# Nanobody variants against a DUF4286 domain-containing protein

The target is a DUF4286 domain-containing protein from Bacteroidota: MYIYNVTINIENSVHDQWLEWMKSEHIPAMLDTGKFSKALMTKVQVEEEMGGVTYSIQYRTDSKETLQRYYEENADELRAQSRVFEGKFVAFRTELEIVCEQ

The starting nanobody, numbered sequentially along its chain, is: QVQLQESGGGLVQPGGSLRLSCAASGFTFSSYPMSWVRQAPGEGREWVSSIERIQGFKYYADSVKGRFTIARDNVKNTLYLLMDSLKSDDTAVYYCARGALPMLADSWGQGTQVTVSS

Modelled complex:
């Protein structure tokens, strides 16, 4: 079991619009690919040196192979959906292997 | 031990160009996002640019878009900042950081001075 984690800092100027879009449109579209079984969105508790607000979105997937198929089949289209926010966010991605869940 | 060492700063005229380098050692460079952050005298730190480890996406502060280019060489373990069309407002100490966001960065270099002056 793997987690595709996206950490994103979103500018205050578009924060409310982006957050609503994430919850109502983008996260559902990610799940609709059939490659992720769950999504957990959290607000990162840090002092914001660059302004904005930082979130982590963790998408659960069954394997690295499934995640690779997401990159090949879906990722460009899903990233294109965020084009309206271009220049208003910084994002980075981390691939995590679940070692233990209790 | 993580080490980041910036170089390539100097004195340049407005409109000029510089290339900053950050030599990385003590960790698997290709596994980390990296960023450039600058600090002018009497100012707080200002994020400049970031580059991801996965798929290599690049991000820029509005103040440097179209003028600065971030790049990385994972074979040489080196991060770069190519600065074109320099202005006096770009005068600062430039730091290399391990992390895409400065508030989450866990390692910093000592900085290199860039001075843009006529």

All structures and binding effects described here are computed, not measured.

## CDR3 and CDR2 around target Val90 and Phe92

The first design changes Leu101 to Gly in the binder's CDR3 loop. In the starting nanobody, which is the parent until a design outranks it, this leucine lies against target Asn9, Met50, Val90 and Phe92. The mutation is strongly disfavored by the calculation, and leucine stays. No reliable bound arrangement emerges, so there are no new contacts to inspect. Glycine has no side chain, and it probably leaves a largely hydrophobic patch uncovered while making the loop more flexible.

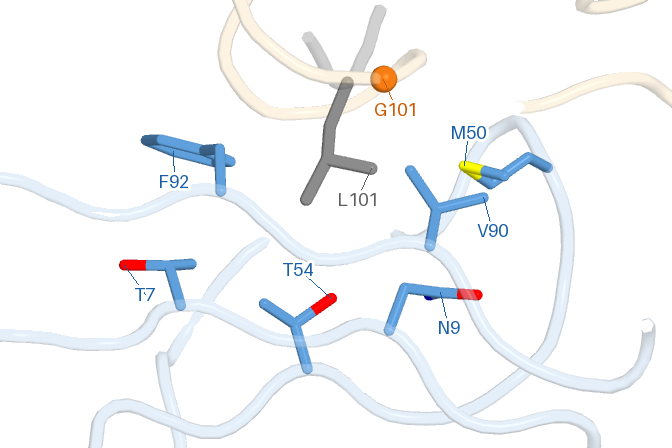
Leu101 to Gly is overlaid on the parent's pose near target Asn9, Met50, Val90 and Phe92, with the old residue gray, the new one orange and the target's residues blue. Only one of the repeated predictions is pictured each time, with dashes for its possible hydrogen bonds; a bond that most other predictions lack is treated as absent in the text.

In CDR2, binder Tyr59 rests against target Phe89 and Val90 and hydrogen-bonds to the backbone of Ala91. Changing Tyr59 to Ile gives a design that scores far below the parent. The model cannot place it with confidence. Isoleucine is hydrophobic, but it has neither a flat ring nor a polar group, which suggests that a greasy side chain alone is not enough along this target strand.

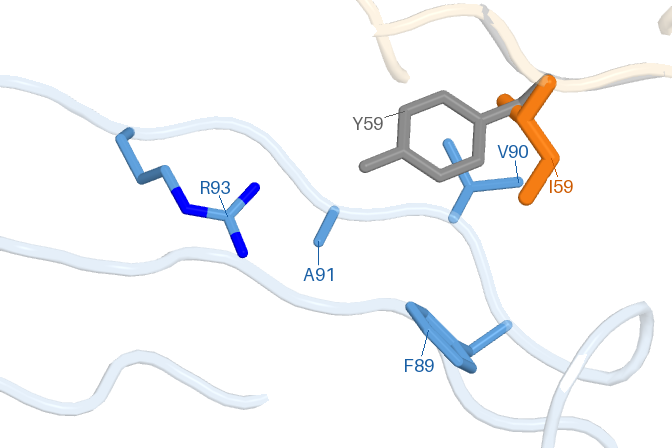
Tyr59 to Ile is laid onto the parent's pose beside target Phe89, Val90 and Ala91.

The next design takes the same residue from Tyr59 to Ser, putting a small polar side chain where the ring meets target Phe89 and Val90. It comes out far behind in the prediction, again without a dependable pose. Serine keeps a hydroxyl, but probably holds it too close to the binder's own backbone to reach target Ala91. A hydrogen-bonding group is useful only if the side chain can deliver it to its partner.

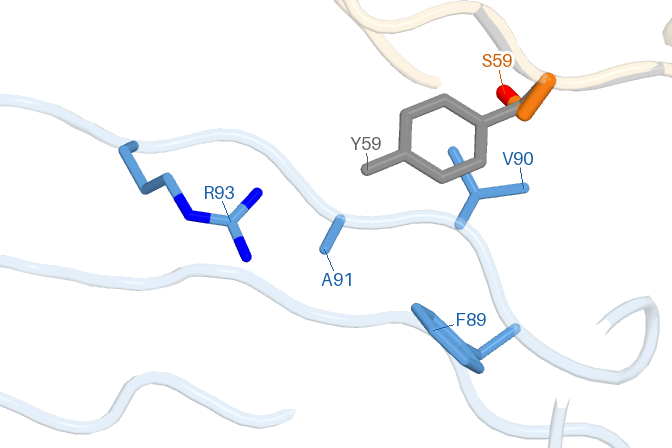
Tyr59 to Ser is superimposed on the parent's pose, with target Phe89, Val90 and Ala91.

Back in CDR3, Ala100 to Trp replaces a methyl group that touches target Phe92 with a large double ring. By the model, this design is much less likely to bind, and its position on the target is uncertain. Although aromatic rings often pair well, the alanine may already fill the available space, so that tryptophan would push the loop away.

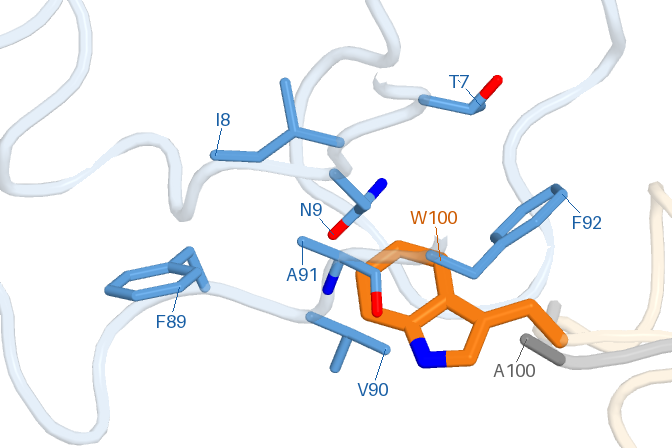
Ala100 to Trp is placed on the parent's pose among target Thr7, Asn9, Val90 and Phe92.

Binder Glu52, in CDR2, lies against target Phe92, hydrogen-bonds to its backbone and forms a salt bridge with target Arg93. Mutating Glu52 to Gln keeps nearly the same shape and removes the charge. The calculation strongly disfavors the design and finds no trustworthy complex. Because the two side chains are otherwise so similar, the negative charge beside target Arg93 is the likeliest thing missing.

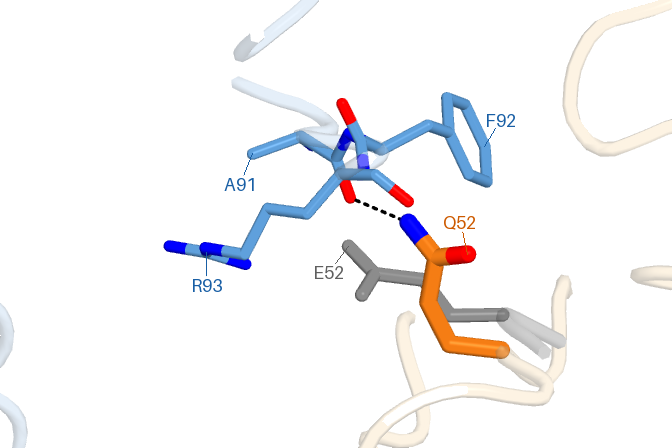
Glu52 to Gln is shown with target Ala91, Phe92 and Arg93.

Leu101 to Val shortens the binder side chain that meets target Asn9, Met50, Val90 and Phe92. This design scores below the parent, though the drop is less severe than with glycine. Its pose is also unresolved. Valine plausibly preserves some hydrophobic contact, but it branches closer to the backbone and may not reach across the patch as leucine does.

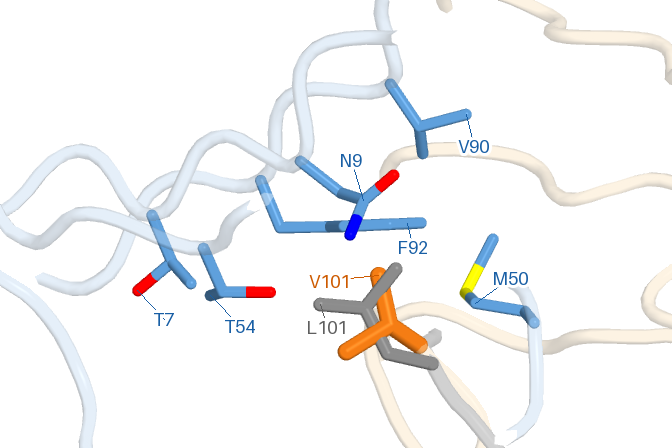
Leu101 to Val appears amid target Asn9, Met50, Val90 and Phe92.

## CDR2 beside target Arg79 and Arg93

Binder Gln55 sits in CDR2 and makes no consistent contact with the target. With Gln55 to Phe, the design comes out ahead in the prediction and becomes the parent. The new ring lies against target Tyr71, Arg79 and Arg93, and elsewhere the binder's framework Arg45 gains a salt bridge with target Glu49. Arginine has a hydrocarbon stem and a flat charged tip, both good partners for an aromatic ring, so the gain probably comes from covering surface that glutamine leaves unused.

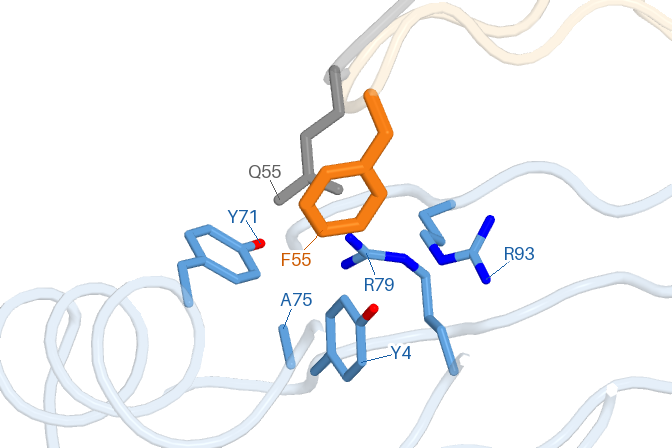
Gln55 to Phe is drawn with target Tyr71, Ala75, Arg79 and Arg93.

Two residues along, Phe57 to Asp exchanges a binder ring that leans on target Arg79 for a short acidic side chain. The calculation favors this design, and the mutation is carried forward alongside Phe55. Asp57 forms salt bridges with target Arg79 and Arg93. In CDR3, Met103 gains contact with target Glu48, including a hydrogen bond from its own backbone, and loses contact with target Met50. Charge pairing is the likely benefit: the same arginines seem to suit a ring at one binder position and an acid at another.

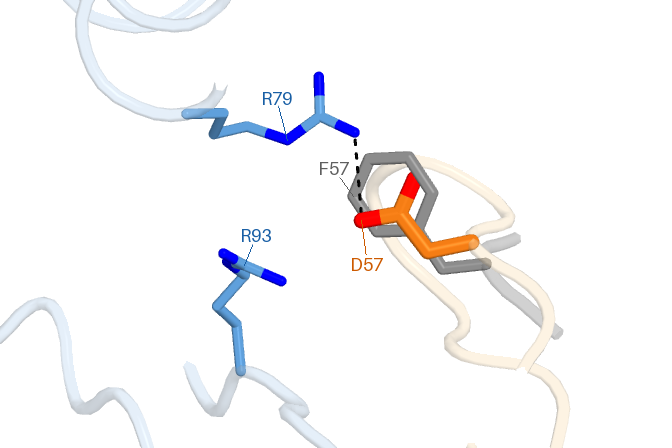
Phe57 to Asp is seen next to target Arg79 and Arg93.

In this parent, binder Glu52 still touches target Phe92 and pairs with Arg93. Changing Glu52 to Tyr makes the nanobody much less likely to bind, by the model, and no well-defined complex results. Tyrosine gives up the charge and adds bulk that may not fit. The acid now at binder position 57 apparently does not make the one at 52 dispensable.

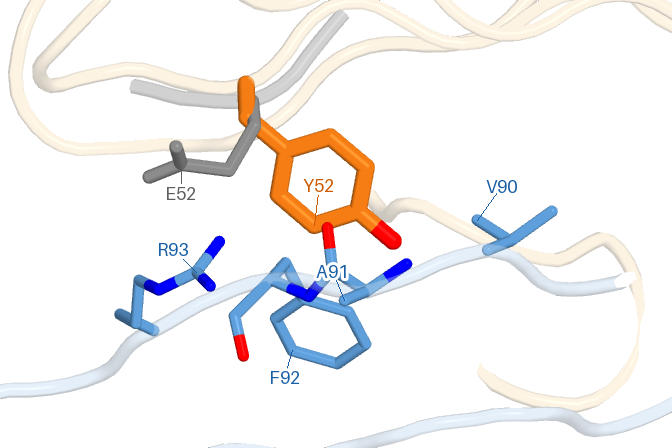
Glu52 to Tyr is overlaid on the parent's pose along target Val90, Ala91, Phe92 and Arg93.

Glu52 to Ser puts a small, neutral side chain at the same binder position, next to target Phe92 and Arg93. The design falls far behind the parent in the prediction and cannot be reliably placed. Crowding is an unlikely explanation for serine. Glutamine, tyrosine and serine differ widely in size but all lack a negative charge, which points to the salt bridge as the common loss.

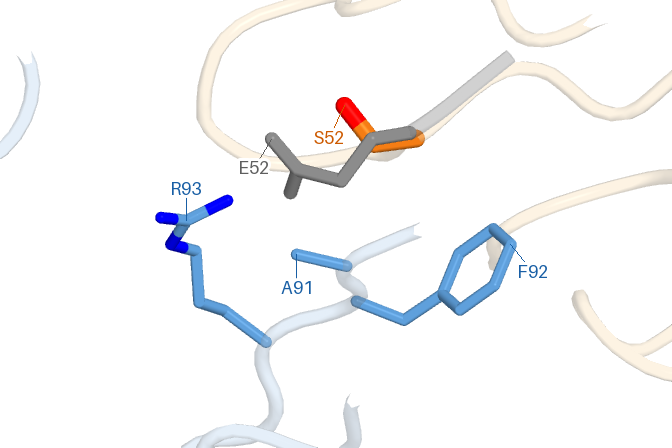
Glu52 to Ser is pictured beside target Ala91, Phe92 and Arg93.

The neighboring binder residue, Arg53, only grazes target Arg93 and Glu95. The design with Arg53 to Thr scores above the parent and takes its place. Threonine makes just a glancing contact with target Arg93, and binder Arg45 loses its close packing against target Glu49, so the contacts do not explain the gain. One possibility is that removing a positive charge near the target's arginines eases repulsion.

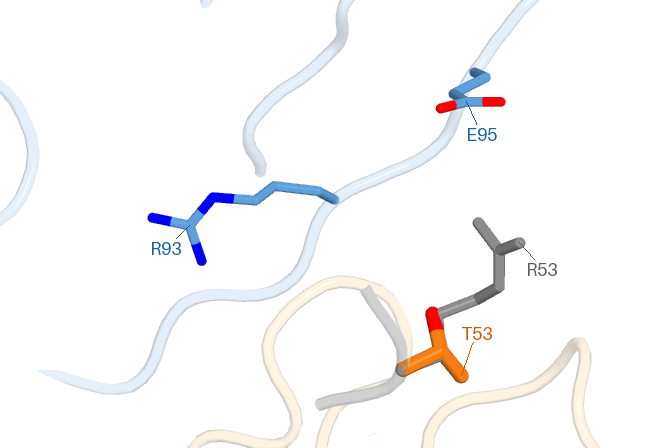
Arg53 to Thr is shown near target Arg93 and Glu95.

Binder Phe55 now meets target Tyr71, Ala75, Arg79 and Arg93, and Phe55 to Leu swaps its ring for a smaller, branched hydrophobic group. The design is disfavored by the calculation, so phenylalanine remains. Leucine still touches the arginines but no longer reaches Tyr71 or Ala75 on the target's helical surface. Binder Glu52 gains a hydrogen bond to the backbone of target Arg93, which seems not to make up for the lost coverage.

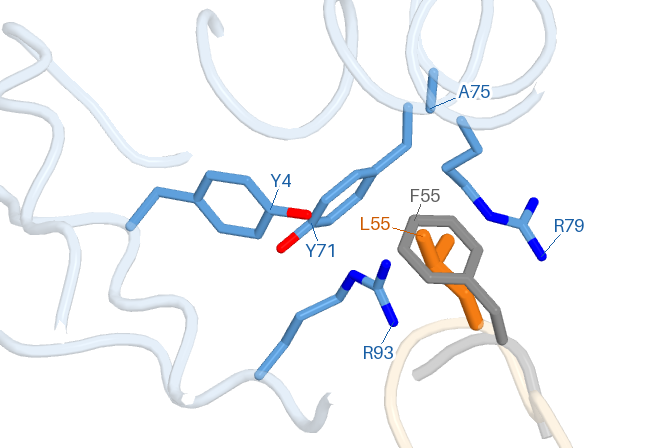
Phe55 to Leu appears with target Tyr71, Ala75, Arg79 and Arg93.

## The target's strands and the loop around Met50

Leu101 to Phe enlarges the CDR3 side chain that sits among target Asn9, Met50, Val90 and Phe92. The prediction puts this design far behind the parent. The ring keeps most of those neighbors and reaches target Thr7, but it loses Phe92, and binder Met103 loses contact with target Glu49. Taken with glycine and valine, this suggests a site that selects for leucine's size and shape, where extra hydrophobic bulk is no advantage.

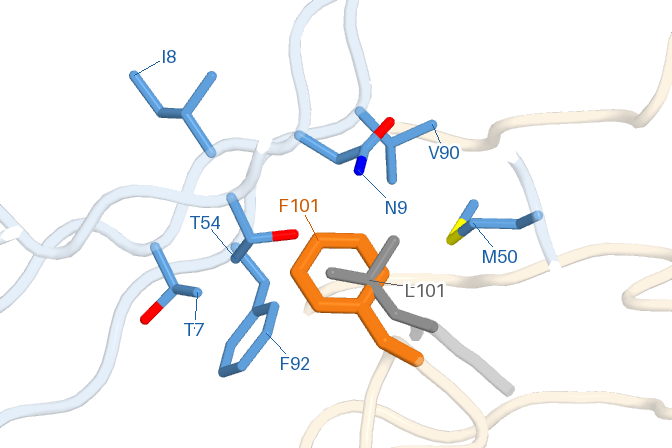
Leu101 to Phe is drawn among target Thr7, Asn9, Met50, Val90 and Phe92.

Binder Tyr59 lies along target Phe89, Val90 and Ala91 in the current parent, still hydrogen-bonded to the Ala91 backbone. With Tyr59 to His, the design scores about level with the parent, and tyrosine is retained. Histidine touches target Phe89 and Val90 and hydrogen-bonds to the backbones of Phe89 and Ala91, while binder Glu52 adds a hydrogen bond to the target's Arg93 backbone. Unlike isoleucine or serine, histidine combines a flat ring with polar atoms, which is probably why it can stand in.

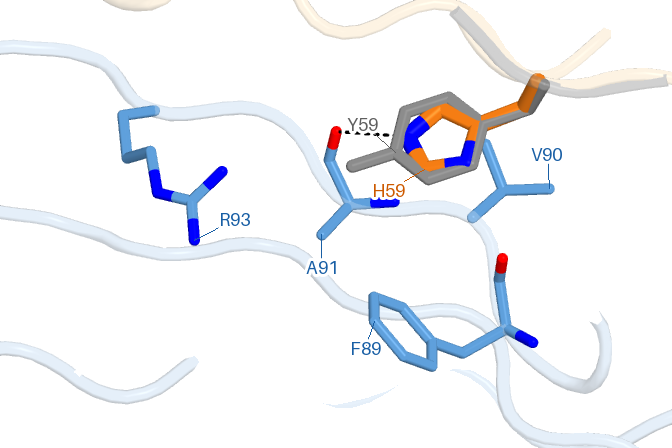
Tyr59 to His is seen alongside target Phe89, Val90 and Ala91.

In CDR3, Met103 to Leu alters the binder residue that nestles against Val46, Glu49 and Met50 in a target loop. By the model, the design is much less likely to bind. Leucine touches target Val46, Glu47, Glu48 and Glu49, and its backbone hydrogen-bonds to Glu48, but Met50 is no longer a partner. The contacts alone do not explain so large a drop. Methionine's flexible, unbranched chain may simply fit this loop better.

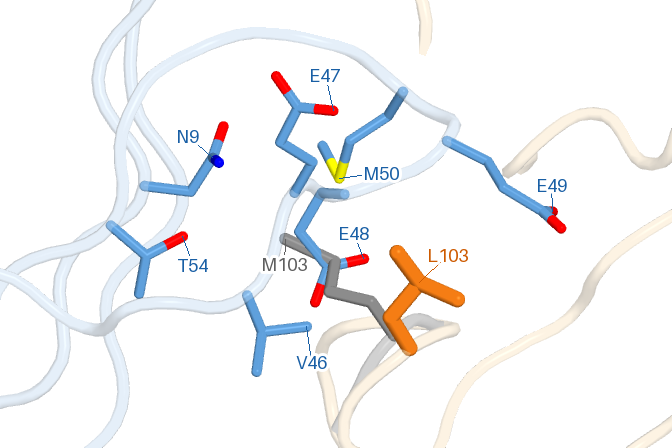
Met103 to Leu is shown against target Val46, Glu47, Glu48, Glu49 and Met50.

## CDR2 near target Tyr71

Binder Ile54 contacts target Tyr71, Arg93 and Glu95. The mutation Ile54 to Trp comes out behind in the prediction and is not kept. Tryptophan touches the same target residues, so the contacts give no clear reason. The larger ring finds no new partner and may be harder to accommodate.

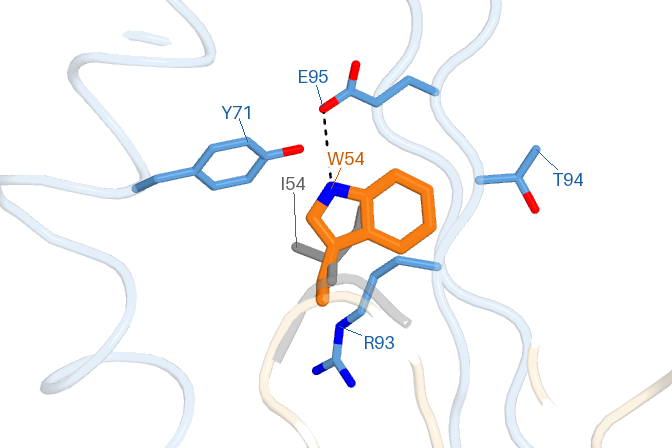
Ile54 to Trp is pictured with target Tyr71, Arg93 and Glu95.

Next door, Phe55 to Gly removes the binder ring that spans target Tyr71, Ala75, Arg79 and Arg93. This design scores far below the parent. Glycine makes no lasting contact, and binder Ile54 also loses touch with target Tyr71 and Glu95. Binder Arg45 gains packing against target Glu49, and binder Glu52 a hydrogen bond to the target's Arg93 backbone, without offsetting the loss. The order of phenylalanine, leucine and glycine follows how much of this surface each covers, and the ring may also help hold its neighbor in place.

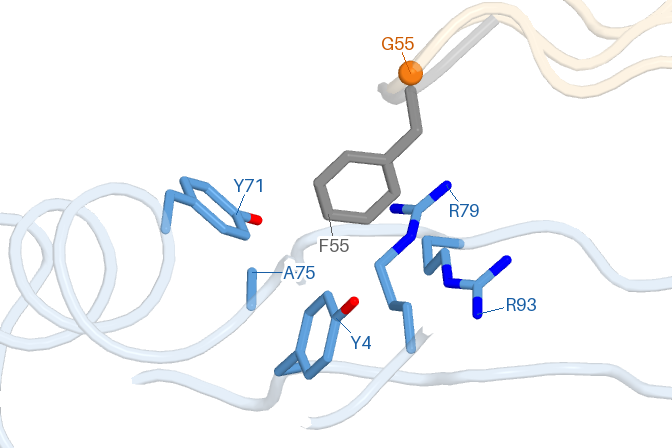
Phe55 to Gly appears beside target Tyr71, Ala75, Arg79 and Arg93.

## The binder residues around target Val90

Leu101 to Gly is now made in the parent carrying Thr53, Phe55 and Asp57, where the leucine still meets target Asn9, Met50, Val90 and Phe92. The calculation strongly disfavors it here too. This time the binder settles in a shifted pose, with the Gly101 backbone hydrogen-bonded to target Asn5 and Thr7. Binder Trp47, Ser50 and Thr53 gain contacts with target Glu49, Phe92 and Arg93, respectively, while binder Ala100 leaves target Phe92 and binder Met103 leaves target Glu49. Leucine probably helps seat CDR3, and new contacts in a displaced pose need not mean a better interface.

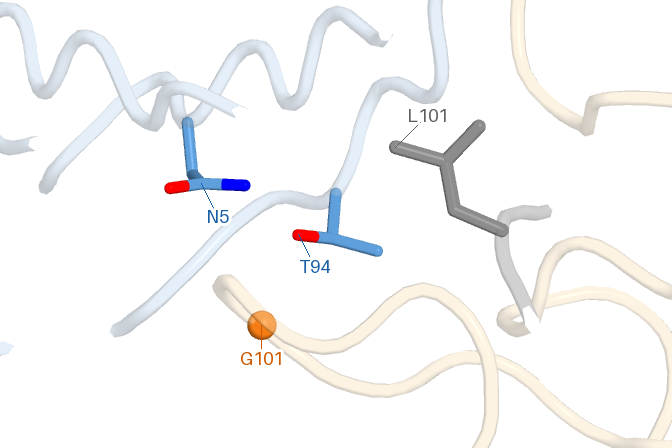
Leu101 to Gly is shown near target Asn5 and Thr94, with the parent laid onto the new pose.

Tyr59 to Arg puts a long, positively charged side chain where the binder's ring touches target Phe89, Val90 and Ala91 and bonds to the Ala91 backbone. The design comes out far behind in the prediction, with no convincing placement on the target. Arginine can donate hydrogen bonds, but it lacks the compact aromatic ring shared by tyrosine and histidine, and its charge may be unwelcome on a strand that also carries target Arg93.

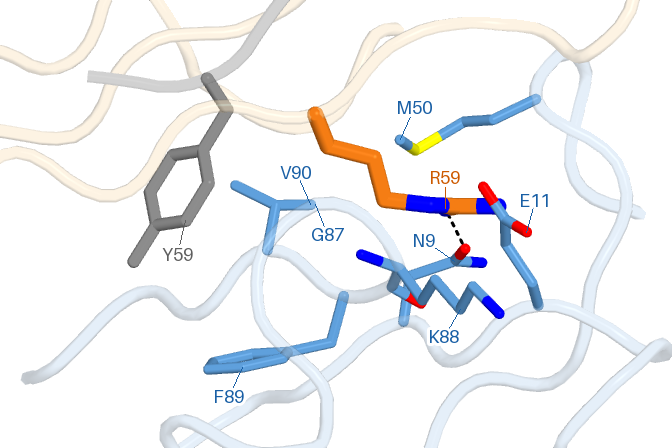
Tyr59 to Arg is drawn with target Glu11, Lys88, Phe89 and Val90.

## The whole interface

The best design of the series combines Arg53 to Thr, Gln55 to Phe and Phe57 to Asp, all in CDR2. It scores far above the starting nanobody, and its interface is predicted with confidence.

Its sequence is: QVQLQESGGGLVQPGGSLRLSCAASGFTFSSYPMSWVRQAPGEGREWVSSIETIFGDKYYADSVKGRFTIARDNVKNTLYLLMDSLKSDDTAVYYCARGALPMLADSWGQGTQVTVSS

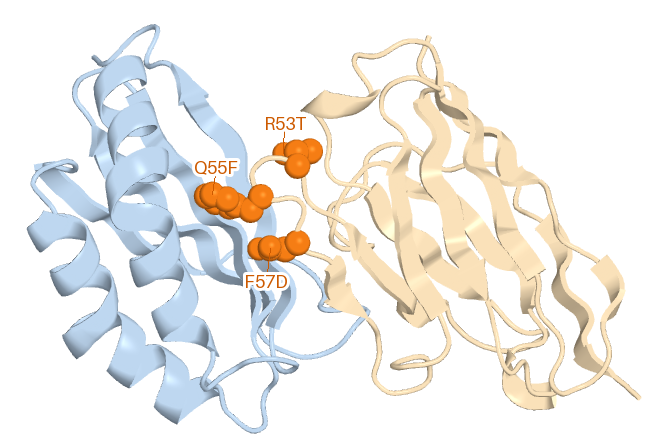
The final complex shows the target in pale blue and the binder in pale orange, with the side chains that differ from the start as orange spheres.

Around target Met50, Val90 and Phe92, the predictions favor closely fitted hydrophobic side chains in CDR3: a small alanine at binder position 100, leucine at 101 and flexible methionine at 103. At binder position 59, they favor an aromatic ring that can hydrogen-bond to the target's backbone, with tyrosine and histidine about equal. Binder Pro33, Arg45, Trp47 and Lys65 also contact the target, and binder Asp62 lies near the like charge of target Glu11, but none of these is varied, so their preferences remain unknown.

Around target Arg79 and Arg93, the predictions favor acids at binder positions 52 and 57, together with a phenylalanine at 55 that extends to target Tyr71 and Ala75. Isoleucine is preferred to tryptophan at 54, and threonine to arginine at 53. The changes to avoid, by the model, are neutralizing Glu52, shrinking Phe55, removing the ring at 59, putting tryptophan at 54 or 100, making Leu101 smaller or larger, and exchanging Met103 for branched leucine.